Target, the small ribosomal subunit protein eS17, possibly one domain of it: MGNIRQTHIKNIAFRLVENYGDVFTTDFDKNKLLVSQYTTIEGKVIRNRVAGYVTRKIRYPKLI
Starting binder, a 92-residue minibinder: SNSMKLSEKEIELIIEFFKLLAKANGKPSDYKRAFYKEEFSMMDKEDLKDLKEAAENGGKLSKEKRKTLIEYLTLGEAEAKDDPFYAAMANQ

Everything said here about structure and binding comes from computation; none of it has been measured in a laboratory.

The site on eS17 is rich in positive charge. K10, K32, K44, R49, R56 and R59 all lie in its helical parts, interspersed with greasier residues: I9, F28, V45 and Y53 on helices, Y60, L63 and I64 in loops. A binder here has to answer the charge while also covering the hydrophobic patches.

The starting design does some of both. Near the middle of the modelled interface, E39 on the binder's helix 2 forms a salt bridge with the target's R49, and M42, one turn further along, packs against R49, G52 and Y53. In the loop that follows, D44 pairs with K32 and K44 and hydrogen-bonds to N48, while D47 at helix 3 also pairs with K44. Helix 4 brings E71 against V45, Y72 against V45 and R49 with a hydrogen bond to N48, L75 against R49, and E79, which touches I9, K10, R49 and Y53. At the far end, D83 pairs with K10 and R56, F85 covers R56, Y60 and L63, and M89 rests on Y60.

The first variant carries E38Y. E38 sits on helix 2 beside E39 and only grazes the target's R56. With tyrosine there, the design is a poorer predicted binder, and E38 is kept. The new ring does pack on R56, and its side chain hydrogen-bonds to the backbone of G52. More contact is evidently not enough; a likely reason is that the mutation removes a negative charge from beside an arginine.

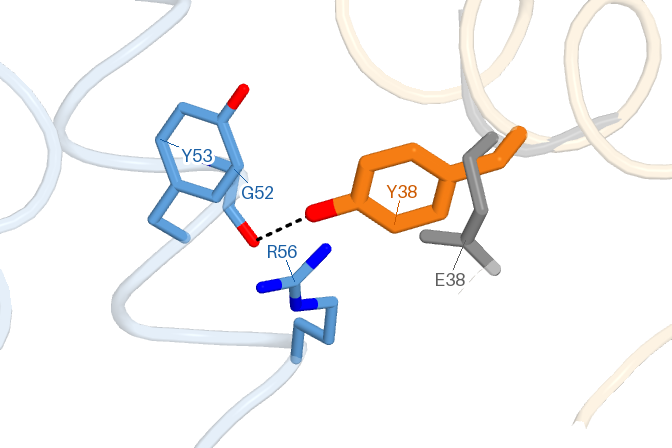
Binder position 38 in the E38Y variant, with the old glutamate in gray, the new tyrosine in orange and the target's G52, Y53 and R56 in blue. These views use one predicted model apiece and draw its polar contacts as dashes; only those that persist from model to model count as bonds in the text.

The next variant joins Y72F/E79I, both on helix 4. Y72 packs on V45 and R49 and hydrogen-bonds to N48. E79 has a salt bridge with R49, a hydrogen bond to Y53, a backbone hydrogen bond to K10, and packing on I9, R49 and Y53. The pair brings a large predicted loss, and the model no longer places the binder with confidence. Phenylalanine lacks tyrosine's hydroxyl and isoleucine lacks glutamate's charge, so polar links to N48 and R49 probably go missing, though the pair cannot show which change matters more. The best design so far is still the starting one.

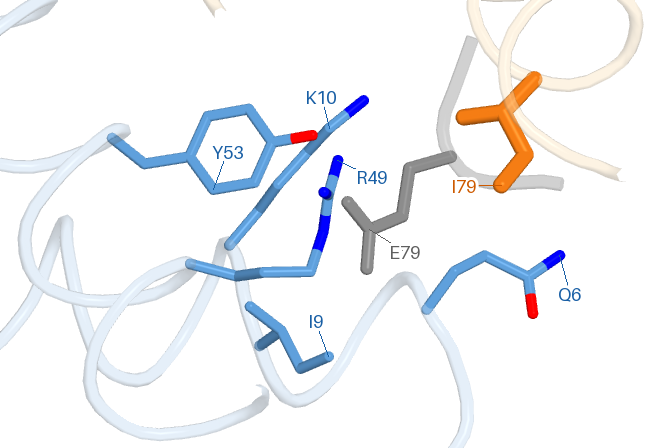
E79I laid onto the earlier design's pose, with the target's Q6, I9, K10, R49 and Y53.

L75D/Q92S follows. L75, on helix 4, packs on R49; Q92, at the end of the chain, just brushes L63. The modelled interface deteriorates severely, again without a trustworthy placement, and neither mutation is carried forward. Aspartate might seem a natural partner for R49, but it is shorter than leucine and polar, so the likelier story is lost hydrophobic cover. Since Q92S comes along with it, that remains a guess.

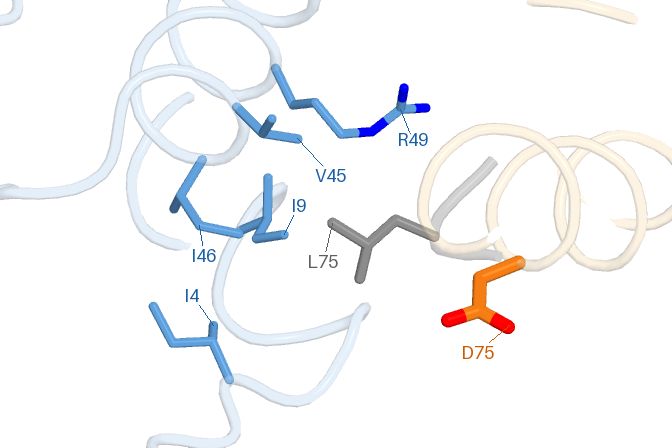
L75D laid onto the earlier design's pose, with the target's I4, I9, V45, I46 and R49.

M42E stands alone in the next variant. M42 is the helix 2 residue packed on R49, G52 and Y53. By the model, the variant is far less likely to bind, and the methionine stays. No confident arrangement emerges from which to read new contacts. Glutamate could in principle meet R49's charge, but it gives up the greasy surface that methionine offers to Y53, which may be the costlier change.

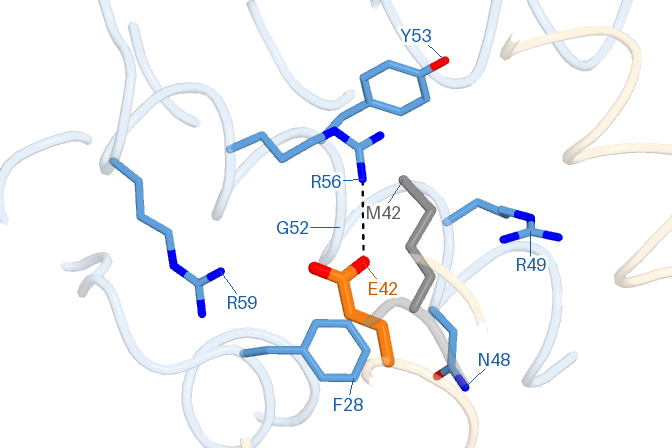
Binder position 42 in the M42E variant, with the target's F28, N48, R49, G52, Y53, R56 and R59.

M43Y/Y72T changes a loop residue and a helix 4 residue together. M43 lightly touches F28; Y72 packs on V45 and R49 and hydrogen-bonds to N48. The outcome is a steep predicted loss with no reliable pose, so both original residues remain. Threonine is much smaller than tyrosine and has no aromatic ring, so it probably covers V45 poorly, but M43Y may share the blame.

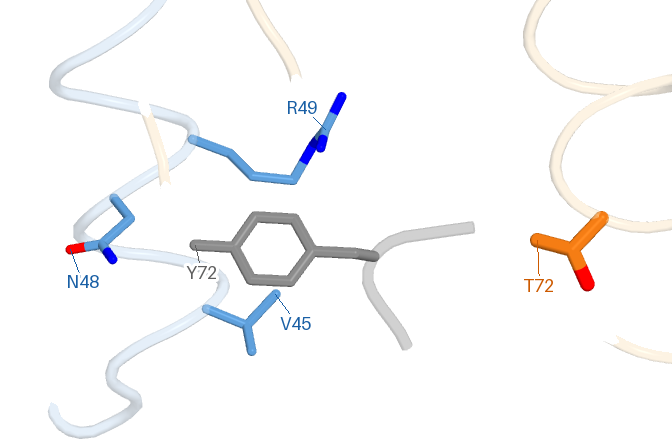
Y72T laid onto the earlier design's pose, with the target's V45, N48 and R49.

Position 43 is then tested by itself, with M43Q. The methionine's only noted contact is that light touch on F28. Even so, the variant is a much poorer predicted binder, and the model cannot settle on a placement. M43 is retained. Glutamine is polar where methionine is greasy, which may suit the neighborhood of F28 less well, yet so slight a contact does not account for so large an effect.

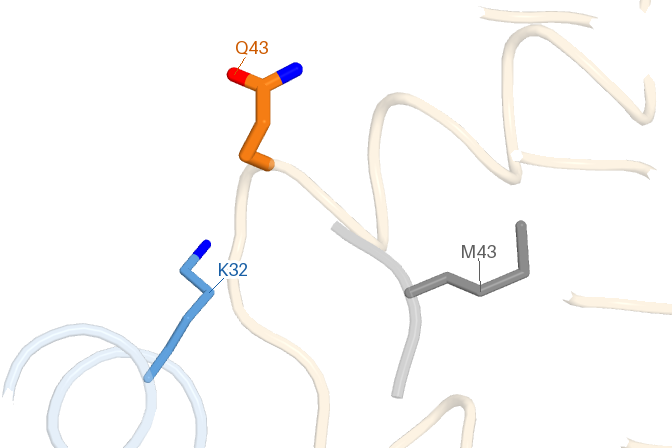
M43Q laid onto the earlier design's pose, with the target's K32.

E39Q swaps a charged side chain for a neutral one of nearly the same size. E39 is the helix 2 residue whose salt bridge holds R49. Here the modelled interface improves, and this variant becomes the best design so far. Q39 keeps hold of R49 through a hydrogen bond. Elsewhere, L75 now packs on R5 and A88 on L63, while E79 no longer packs on R49. Trading a salt bridge for a hydrogen bond is not an obvious gain; perhaps a full charge is unnecessary here as long as a polar link to R49 survives.

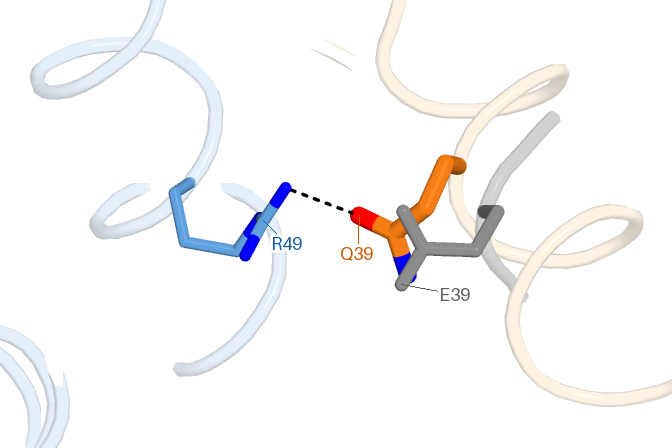
Binder position 39 in the E39Q variant, with the target's R49.

With Q39 in place, G76A adds a single methyl group on helix 4, where G76 lies close to Q6 and R49 but scarcely contacts them. The predicted loss is large, and the confident pose disappears. Glycine stays. Having no side chain, it lets the helix lie close to the target, and even alanine's small addition may crowd that spot.

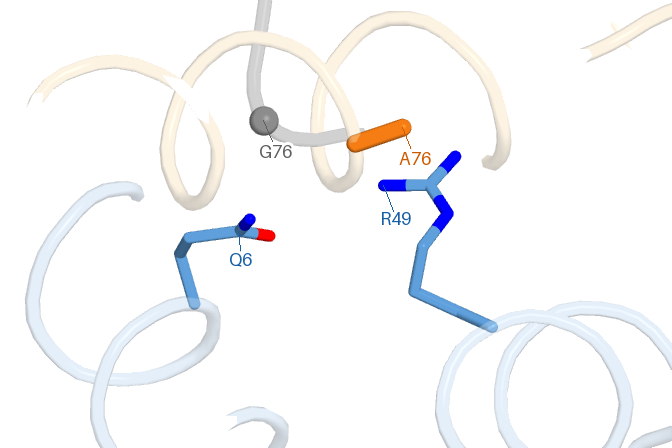
G76A laid onto the earlier design's pose, with the target's Q6 and R49.

M42E returns, now beside Q39 and joined by F85Y. In the current best design, M42 packs on F28 and G52 and makes a backbone hydrogen bond to N48; F85, on helix 5, packs on R56, Y60, L63 and I64. The double variant is less likely to bind, by the model, and is set aside. This time the pose is readable. E42 keeps its predecessor's contacts and adds salt bridges with R49 and R56, Y85 keeps all of F85's packing, and E38 now packs on R56. Against that, D83 loses its salt bridge with R56 and L75 its packing on R5. The new charge pairing may partly replace an old one rather than add to it.

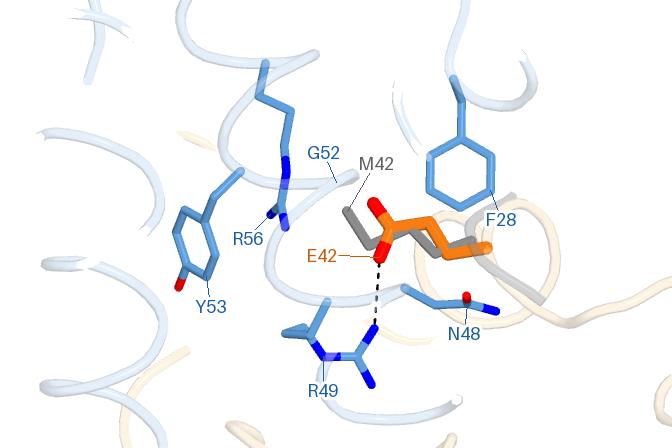
M42E in the variant that also carries F85Y, with the target's F28, N48, R49, G52, Y53 and R56.

K27L lies in a loop with no steady contact to the target. It still makes a poorer predicted binder, so K27 remains. Leucine touches nothing on the target either, but contacts shift at a distance: L75 moves from R5 to I46, Y86 picks up Y53, F85 lets go of Y60, and A88 lets go of L63. Why a loop change out of reach of the target should do this is not clear from the contacts.

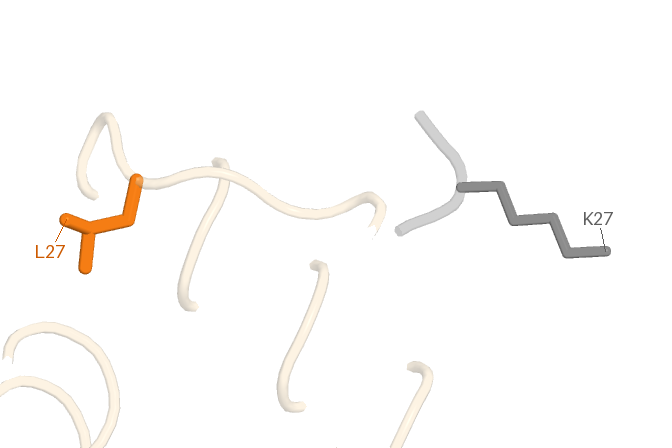
K27L with the old binder laid onto the new pose, where no target residue lies close to position 27.

G76A comes back paired with N91D, a helix 5 residue that has no steady contact with the target. G76 is still the glycine beside Q6 and R49. The modelled interface again deteriorates badly, and the best design so far is unchanged. The binder shifts on the target: A76 packs on R56, D91 touches nothing, and helix 4 loses Y72's backbone hydrogen bond to R49, L75's packing on R5 and E79's packing on Q6. This fits the idea that alanine crowds the helix, although N91D could contribute.

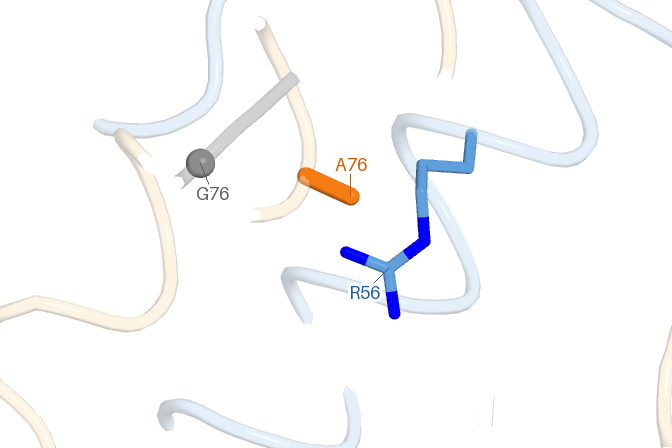
G76A in the variant that also carries N91D, with the old binder laid onto the new pose and the target's R56.

Next comes M42E/A90I. M42 has the same contacts as before, with F28, G52 and N48, and A90 on helix 5 has none that last. The result is a predicted loss, and neither mutation is kept. E42 once more holds the old contacts and gains salt bridges with R49 and R56, while D83 again loses R56 and L75 loses R5. E38 now packs on R56 and Q39 on R49; I90 stays clear of the target. As with F85Y alongside, the added charge pairs bring no predicted benefit.

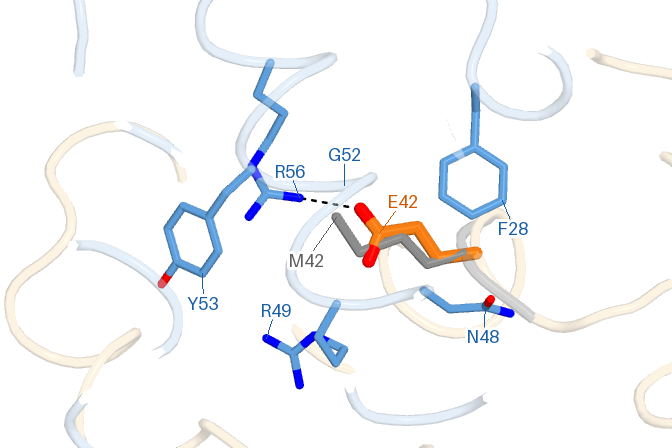
M42E in the variant that also carries A90I, with the target's F28, N48, R49, G52, Y53 and R56.

M42R/E71Q puts a positive charge at position 42 and removes a negative one from helix 4, where E71 packs on V45. M42 itself still touches F28, G52 and N48. The variant is a far poorer predicted binder, and both original residues stay. R42 packs on R49 and G52 and keeps the backbone hydrogen bond to N48, but its charge sits near those of R49 and R56, and like charges repel. Q71 still packs on V45. Repulsion at position 42 is the likelier cause, though the two mutations were not separated.

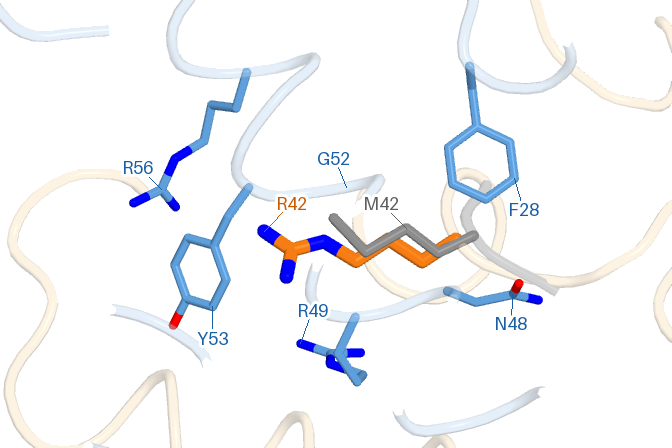
M42R in the variant that also carries E71Q, with the target's F28, N48, R49, G52, Y53 and R56.

I14L/M42F combines a change on helix 1, away from the target, with an aromatic ring at position 42, where methionine packs on F28 and G52 and its backbone bonds to N48. This variant is the better predicted binder, and both mutations are carried forward. F42 packs on R49, G52 and Y53, giving up the contacts with F28 and N48. E79 now packs on I9 and P84 on I64, while L75 loses R5. A flat, greasy ring suits the company of Y53 and can also lie against an arginine, which may explain the gain, but the share owed to L14 is unknown.

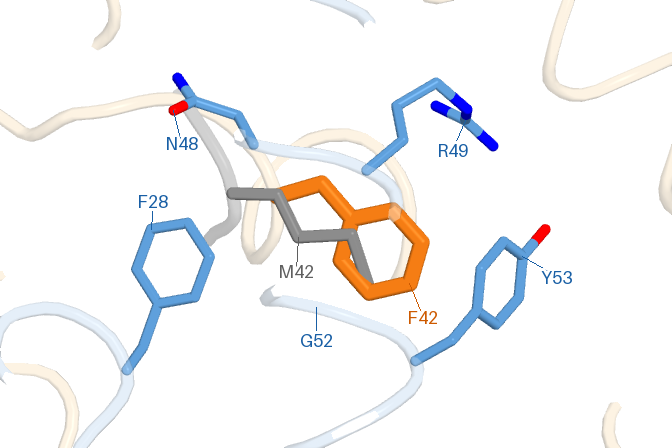
M42F in the variant that also carries I14L, with the target's F28, N48, R49, G52 and Y53.

F42E then tests that ring directly, with L14 and Q39 unchanged. F42 is packed on R49, G52 and Y53. The predicted loss is large, and phenylalanine stays. E42 takes up packing on F28 and G52, a backbone hydrogen bond to N48 and salt bridges with R49 and R56, yet E79 loses its backbone hydrogen bond to K10 and M89 its packing on Y60. Losing the ring's hydrophobic cover over Y53 appears to outweigh the charge pairing.

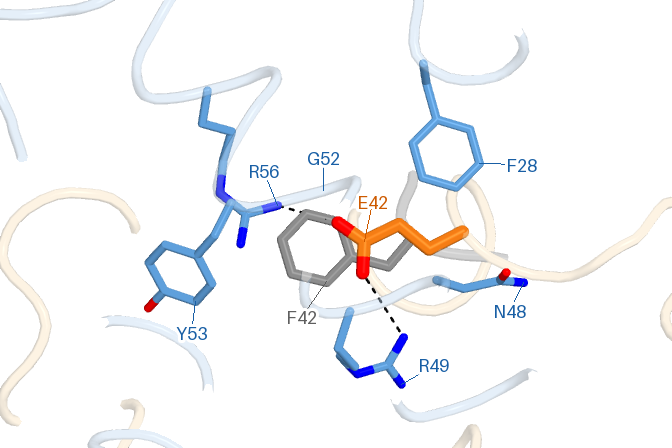
Binder position 42 in the F42E variant, with the target's F28, N48, R49, G52, Y53 and R56.

S1M changes the first residue of the chain, a loop serine that lightly touches D27 and R59. With methionine there, the design is less likely to bind, by the model, and S1 is kept. M1 has no steady contact. F42 trades Y53 for F28, and E79 loses both I9 and its backbone hydrogen bond to K10, while L75 gains a backbone hydrogen bond to R49 and Y86 a hydrogen bond to R56. The lost contacts on helix 4 may matter, but how the chain's end causes them is not evident.

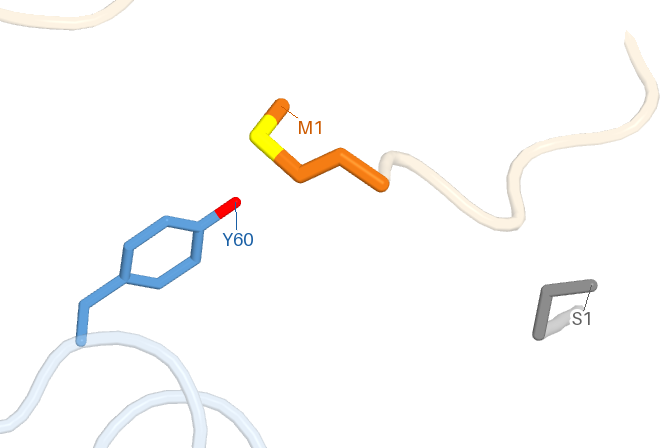
S1M with the old binder laid onto the new pose, with the target's Y60.

The overall best is therefore the design carrying I14L, E39Q and M42F, predicted to be a far better binder than the starting one: SNSMKLSEKEIELLIEFFKLLAKANGKPSDYKRAFYKEQFSFMDKEDLKDLKEAAENGGKLSKEKRKTLIEYLTLGEAEAKDDPFYAAMANQ

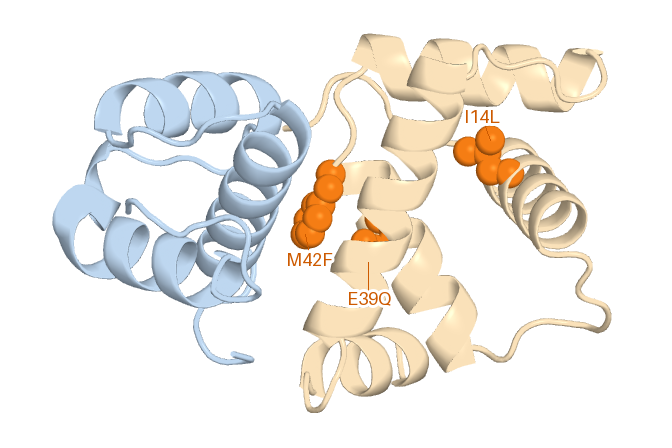
The whole final complex, with the target in pale blue, the binder in pale orange and the side chains that differ from the start, L14, Q39 and F42, as orange spheres.

What the predictions favor on this target is a greasy center framed by acidic and polar side chains. Position 42 carries the most evidence. It wants a hydrophobic residue, and phenylalanine appears in the best design, packed on R49, G52 and Y53. Glutamate does worse there in every background tried, even when it forms salt bridges with R49 and R56, and arginine, tested only alongside E71Q, brings like charges together.

Around that center, position 39 favors a neutral glutamine that hydrogen-bonds to R49, and position 38 favors glutamate, which pairs with R56 in the final model, over tyrosine. D44, D47 and D83 answer K10, K44 and R56; they were never varied, so their value is inferred from contacts alone. The same holds for M89 on Y60. F85 covers R56, Y60, L63 and I64, and its one replacement, tyrosine, was not tested separately.

On helix 4, position 76 should stay glycine, since alanine fails by prediction both alone and in company. Y72, L75 and E79 look worth keeping for their aromatic, greasy and acidic character, but each was changed only together with another residue. M43 also looks worth keeping, despite its light contact.

The things to avoid are extra bulk where helix 4 runs close to the target, positive charge facing R49 and R56, and the assumption that one more salt bridge must help. Changes far from the site deserve caution too: K27L and S1M both cost predicted binding without touching the target.